Reading mutations in a nanobody against an ACB domain

A lysine on one helix of the target, an ACB domain-containing protein, sits where a nanobody's long CDR3 loop runs past. In the starting model it hydrogen bonds to the loop's backbone and pairs with one of its aspartates. All structures here are computed, and each verdict comes from a prediction about the interface, with no affinity measured.

Target sequence: MSDLRPAFDQAAEDVKRLDHRPDNDTLLKLYALYKQGSEGDAGGGQPGFFDFVGTAKHEAWMQLRGLPQDEAMRRYIALVEQLRA

Starting nanobody: QVQLVESGGGLVQAGGSLRLSCAASGGTISTYSMGWYRQAPGKQRELVAAIDTGGSTEYGDFVKGRFTISRGNAKNTVYLQMNSLSVEDTAVYYCAADEQGFRVRFLYNELIYDYWGQGTQVTVSS

Co-folded model of the target and the binder:
Amino acid sequence: MSDLRPAFDQAAEDVKRLDHRPDNDTLLKLYALYKQGSEGDAGGGQPGFFDFVGTAKHEAWMQLRGLPQDEAMRRYIALVEQLRA
Amino acid sequence: QVQLVESGGGLVQAGGSLRLSCAASGGTISTYSMGWYRQAPGKQRELVAAIDTGGSTEYGDFVKGRFTISRGNAKNTVYLQMNSLSVEDTAVYYCAADEQGFRVRFLYNELIYDYWGQGTQVTVSS
């Protein structure tokens, strides 16, 4: 079974070089998949929560509860590749 | 757990200067894109200045060259130097950090930022 971590880490670097601006739904997906892939299910001790923008990001991550980390990594990699095309 | 704490706000006469600081703990700002926002009572929060990991900067249109964002990576701190202040600059100023490190042209979308400080008040008297 292949280790997804190198490709996931590369995708996180590639997102820094996007040429076009993702829309808000895509930004929420990028955040949620990144957090689910790197940390797993959202829960107590969540970093970066804020009443305004942080609530939308936290809710997006919460919607991924139960998604295996490797599947979140695959979806993140695919989304970043789609955005780079 | 990344935390951002703003300081350096206060009361200043129009035409005066202030330097805001944003000290980070629980993370390393050299790998984050950073921004300053402000919000006056009854107004929408707006971008003041942003800096990406490569050092490229962007400013809100109202800044007109009066403000400068900078990094002090050794102190894990980002700064906003504010010159030629006017009463229209009166607001709470917030520091924000983007852990993913998006390029500066994306940094005026508030959804980019993962961490926000609680703000520091700047009041400019006429």

Numbering runs sequentially along each chain, not by an antibody scheme, which makes that lysine target K57. Each round mutates the incumbent, the best design so far, and is judged against it.

Round 1 tries F102→I in CDR3, and predicted affinity decreases. The phenylalanine rests against target V15 and L27, both hydrophobic helix residues. Isoleucine may be too short to span them, but it cannot be placed reliably in the model. The starting design stays.

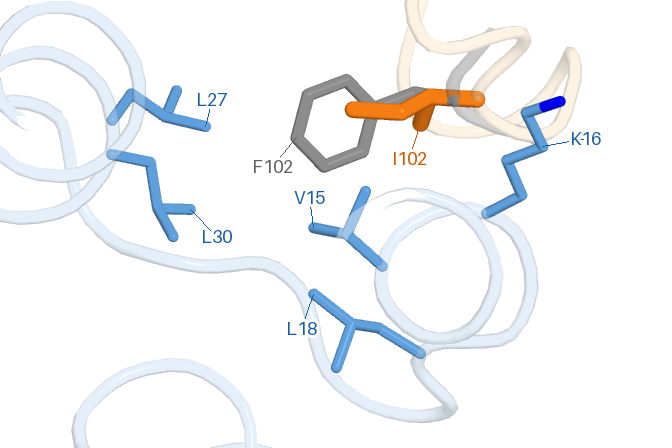
F102→I near target V15, L27 and L30, with the old side chain gray, the new one orange and target residues blue. Here and below, any dashes link polar atoms that lie close in one sampled model; the discussion ignores those that don't recur across predictions.

In round 2, the CDR3 mutation Q100→M is disfavored by the calculation. The glutamine only grazes the target, around V15, L30, Y31 and Y76 among others. Methionine's position is uncertain, so the contacts leave the loss unexplained.

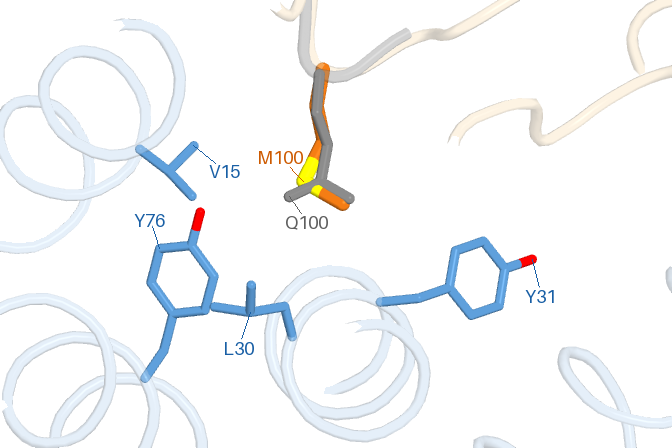
Q100→M beside target V15, L30, Y31 and Y76.

Round 3 makes R105→K, further along CDR3, and predicted affinity increases greatly. Arginine lies against target D19, forms a salt bridge with it and hydrogen bonds to the backbone of L18 and D19. Lysine keeps all but the L18 bond, while binder F106 gains contact with D19. The slimmer side chain may let the loop settle better, though these small shifts hardly explain so large a gain. The K105 variant becomes the incumbent.

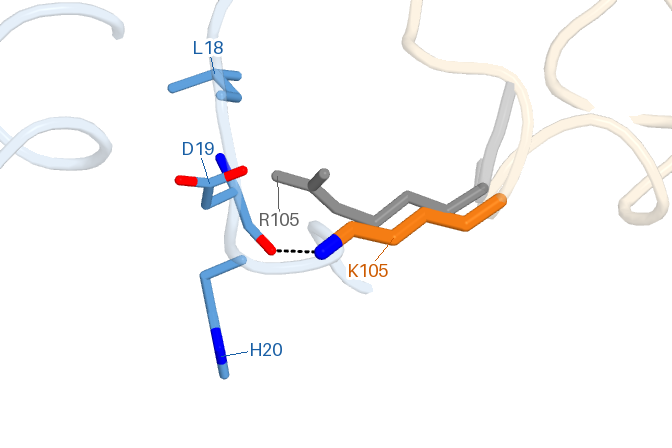
R105→K with target L18, D19 and H20.

D114→L, near the end of CDR3, is strongly disfavored in round 4. The aspartate touches target Y31 and forms the salt bridge with K57. Leucine has no dependable modelled position, but it cannot pair with a charge, which is the likely cost. D114 is retained.

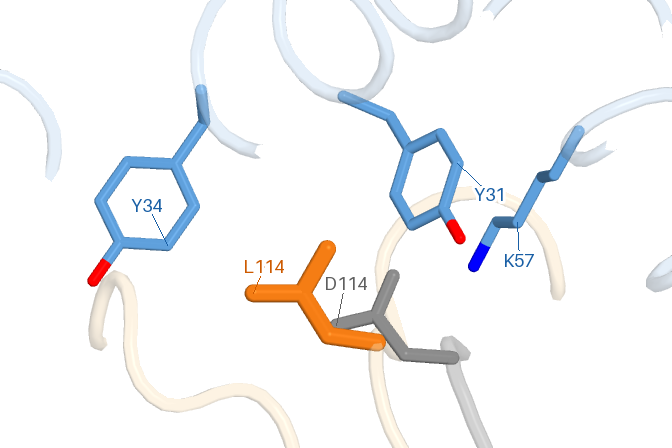
D114→L among target Y31, Y34 and K57.

Round 5 applies Q100→M to the design carrying K105, and predicted affinity decreases. Here Q100 makes a backbone hydrogen bond to target K16, whereas methionine leans on target Y34 and lacks that bond. The hydrophobic contact apparently does not compensate.

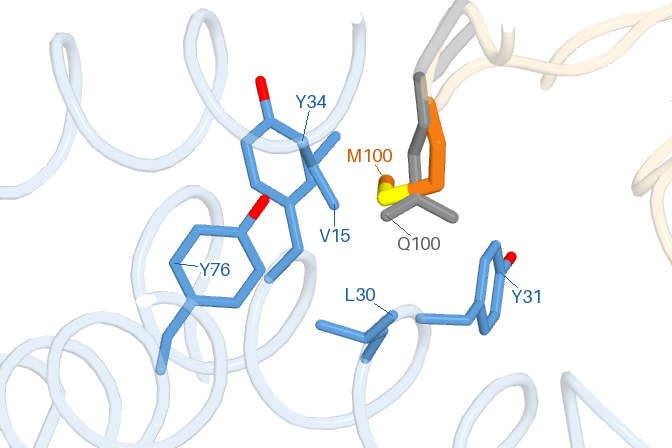
Q100→M with target V15, L30, Y31, Y34 and Y76.

With E99→V in round 6, predicted affinity falls sharply. This CDR3 glutamate only brushes target K16, Y34 and K35, and valine only brushes Y34. Further away, binder F106 loses contact with target D19, and binder L111 with target L27 and L28. A branched, uncharged residue here may therefore disturb how the whole loop sits.

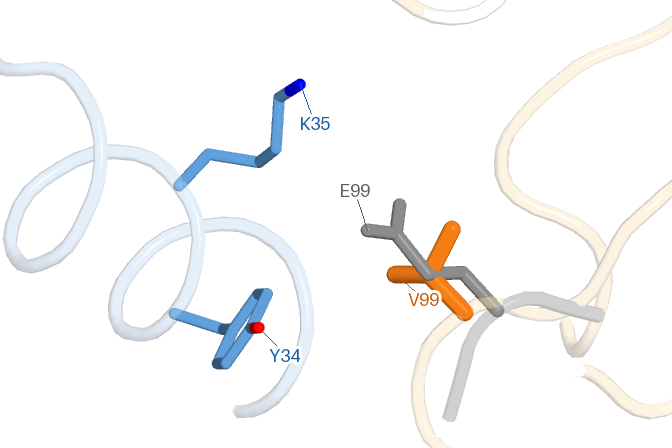
E99→V next to target Y34 and K35.

Round 7 tests K105→S, and the prediction is essentially unchanged. Serine gives up the interactions with target D19 but makes a backbone hydrogen bond to target R21, and binder F106 picks up target P22. The salt bridge from position 105 thus seems replaceable. The incumbent keeps its lysine.

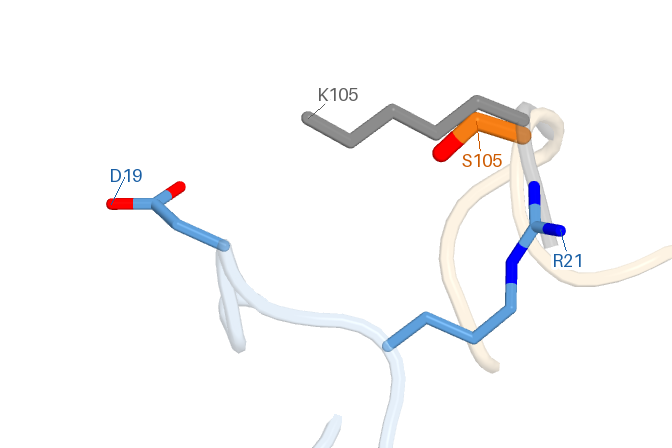
K105→S with target D19 and R21.

The calculation strongly disfavors R103→W in round 8. In the incumbent, this CDR3 arginine lies along target R17 and pairs with the charge of D19. Tryptophan removes the positive charge and adds a rigid, bulky ring. Either could matter, as the model cannot settle where it goes.

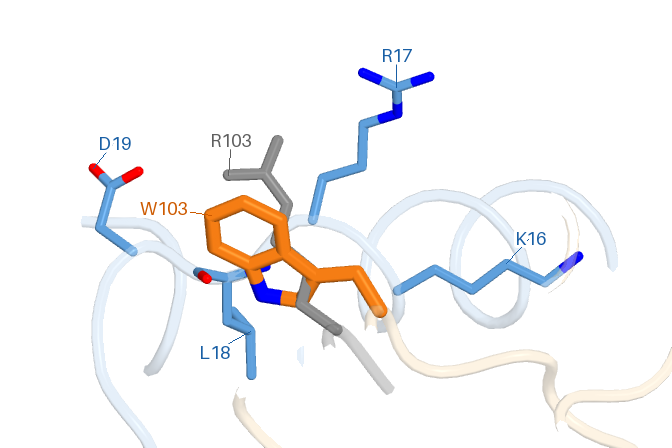
R103→W beside target K16, R17, L18 and D19.

Round 9 brings K105→N, which lowers predicted affinity. Asparagine loses lysine's hold on target D19 and finds no stable partner, although binder F106 gains target P22 and binder framework residue R45 pairs with target D51. Serine also lost D19 but bonded to R21, which may be why it fared better.

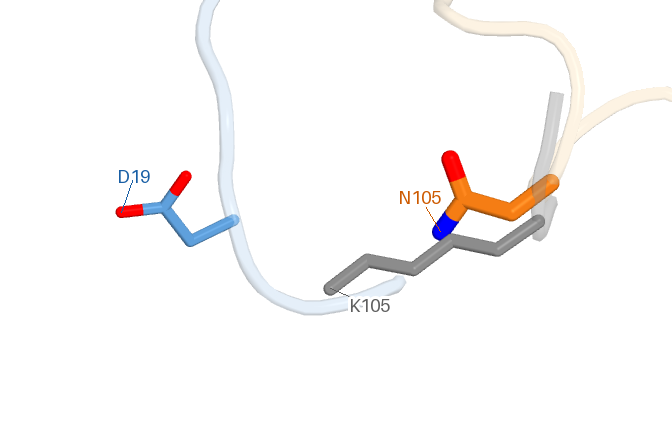
K105→N near target D19.

In round 10, N109→E in CDR3 is favored by the calculation. Asparagine's hydrogen bond to target N24 gives way to packing and a salt bridge with target R21, a natural partner for a carboxylate. Binder T53 in CDR2 also meets target K16. These gains seem to outweigh binder E99 approaching the like charge of target E39, and binder L111 losing its packing against target L28 and K57. E109 joins K105 in the incumbent.

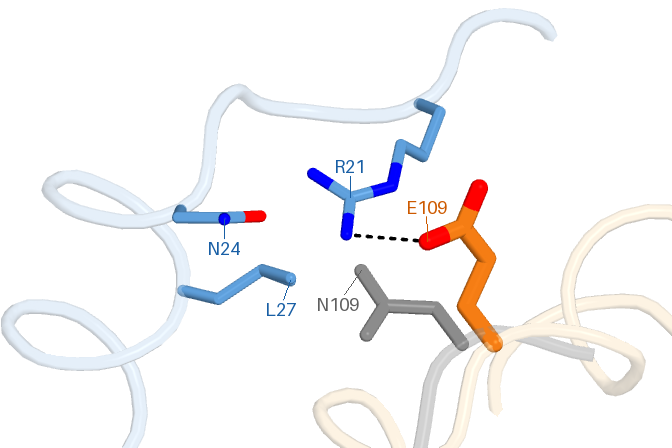
N109→E with target R21, N24 and L27.

Round 11 introduces L111→F, also in CDR3, and predicted affinity increases. Leucine touches target N24 and L27. Phenylalanine keeps both, extends to target L28, V53 and K57, and preserves the backbone hydrogen bond to K57. The larger ring probably fills this partly hydrophobic surface between helices more completely. F111 is carried forward.

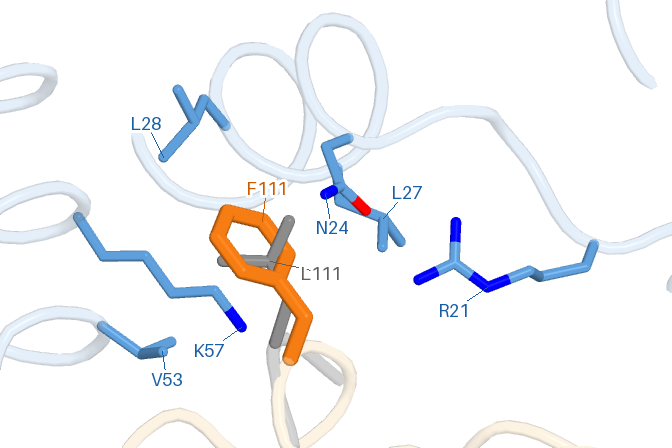
L111→F among target N24, L27, L28, V53 and K57.

R103→D is disfavored in round 12. Arginine's contacts with target R17 and D19 disappear, and aspartate only skims K16. Binder Q100 loses its bond to K16, and binder K105 and F106 stop packing against D19, though F106 gains target L18. Together with the tryptophan result, this suggests that a long, positive side chain suits the approach to acidic D19.

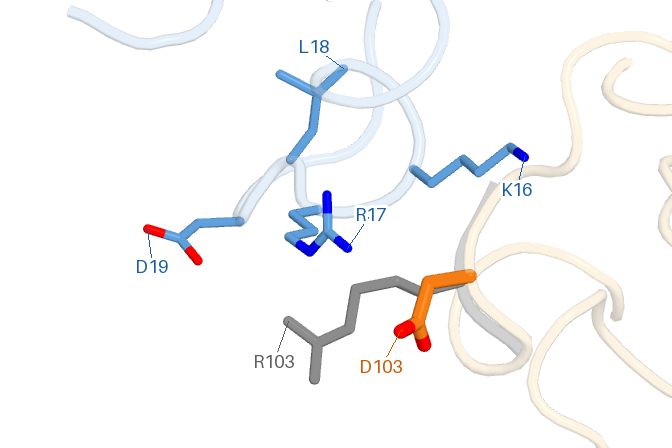
R103→D with target K16, R17, L18 and D19.

Round 13 makes Y115→K at the end of CDR3, and predicted affinity drops. Tyrosine both rests on target Y31 and hydrogen bonds to it, while lysine scarcely reaches it. Binder E99 also loses target Y34, and binder Q100 its hydrogen bond to target Y76. The ring may help hold these residues in place.

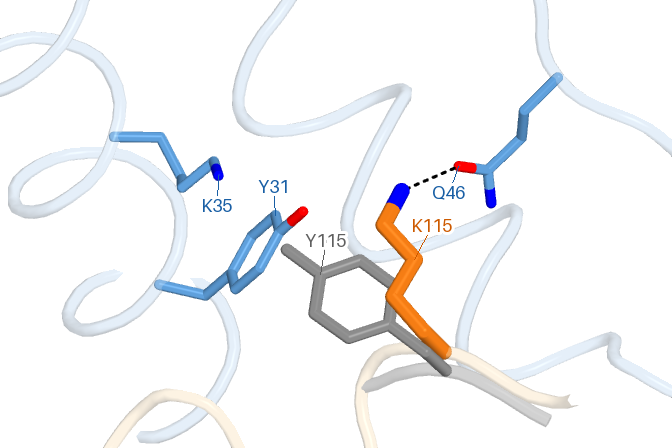
Y115→K near target Y31, K35 and Q46.

For F106→H in round 14, the calculation favors the incumbent. This CDR3 phenylalanine covers D19, H20 and R21 in a target loop. Histidine keeps H20 and R21 and hydrogen bonds to the backbone of target L18, but loses D19. The broader nonpolar face seems worth more than the added bond.

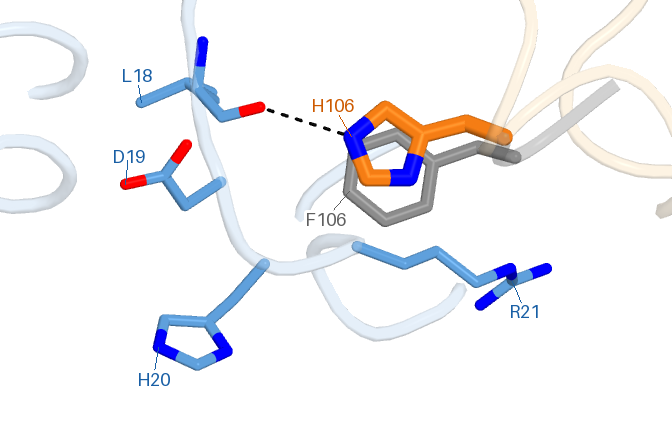
F106→H against target L18, D19, H20 and R21.

Round 15 tries Q100→V, and predicted affinity decreases steeply. In this incumbent, glutamine touches target L30, hydrogen bonds to Y76 and makes its backbone bond to K16. Valine meets only target V15, while binder T53, F102 and K105 lose packing against target K16, V15 and D19, respectively. Since the longer methionine also lost, the position probably needs a polar tip as well as reach.

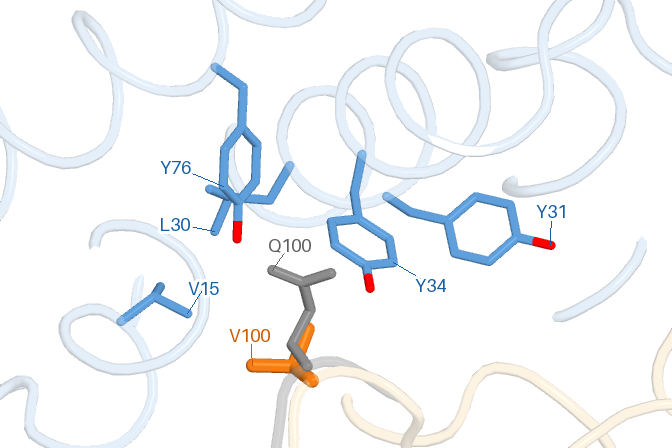
Q100→V among target V15, L30, Y31, Y34 and Y76.

In round 16, G101→Y is heavily disfavored. This CDR3 glycine makes only glancing contact with target K16, and tyrosine cannot be positioned with confidence. The contacts offer no explanation, though the loop may need glycine's small size or backbone freedom.

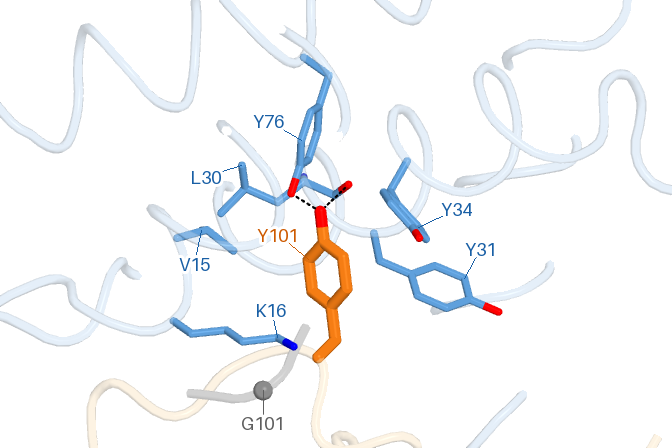
G101→Y near target V15, K16, L30, Y31, Y34 and Y76.

The best design overall carries R105→K + N109→E + L111→F. The calculation favors it by a wide margin over the start, and its interface is predicted with confidence.

Final nanobody: QVQLVESGGGLVQAGGSLRLSCAASGGTISTYSMGWYRQAPGKQRELVAAIDTGGSTEYGDFVKGRFTISRGNAKNTVYLQMNSLSVEDTAVYYCAADEQGFRVKFLYEEFIYDYWGQGTQVTVSS

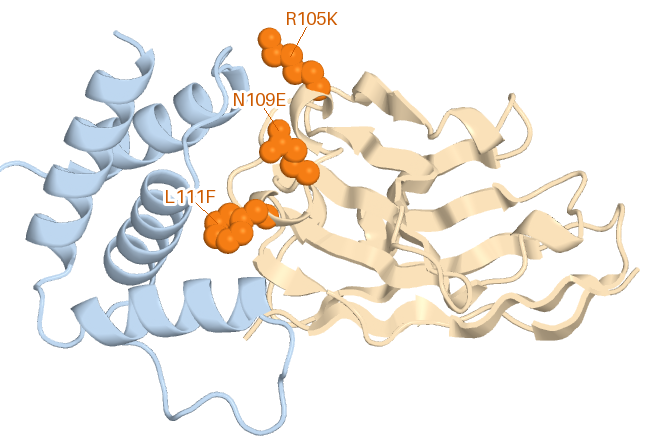
The final complex, with the target pale blue, the binder pale orange and the side chains of R105→K + N109→E + L111→F as orange spheres.

The predictions favor a binder that engages this target mainly through CDR3, with aromatic rings doing much of the packing. Binder F102 covers target V15, P22 and L27, F106 lies on the target loop from D19 to R21, F111 spans target L27, L28 and V53, and Y115 meets target Y31. The smaller or more polar alternatives tried at these positions all rank lower.

Around the rings, the predictions favor matched charges: binder R103 with target D19, binder E109 with target R21, and binder D114 with target K57, which also bonds to the binder backbone from 111 to 113. Position 105 does best with lysine or serine, so charge alone does not decide it, and arginine and asparagine are best avoided there. Early in the loop, the preferred residues are E99, which ends up paired with target K35, a polar Q100 reaching target Y76, and a small G101. The calculation argues against hydrophobic replacements at 99, 100 and 114, bulky rings at 101 and 103, and a negative charge at 103.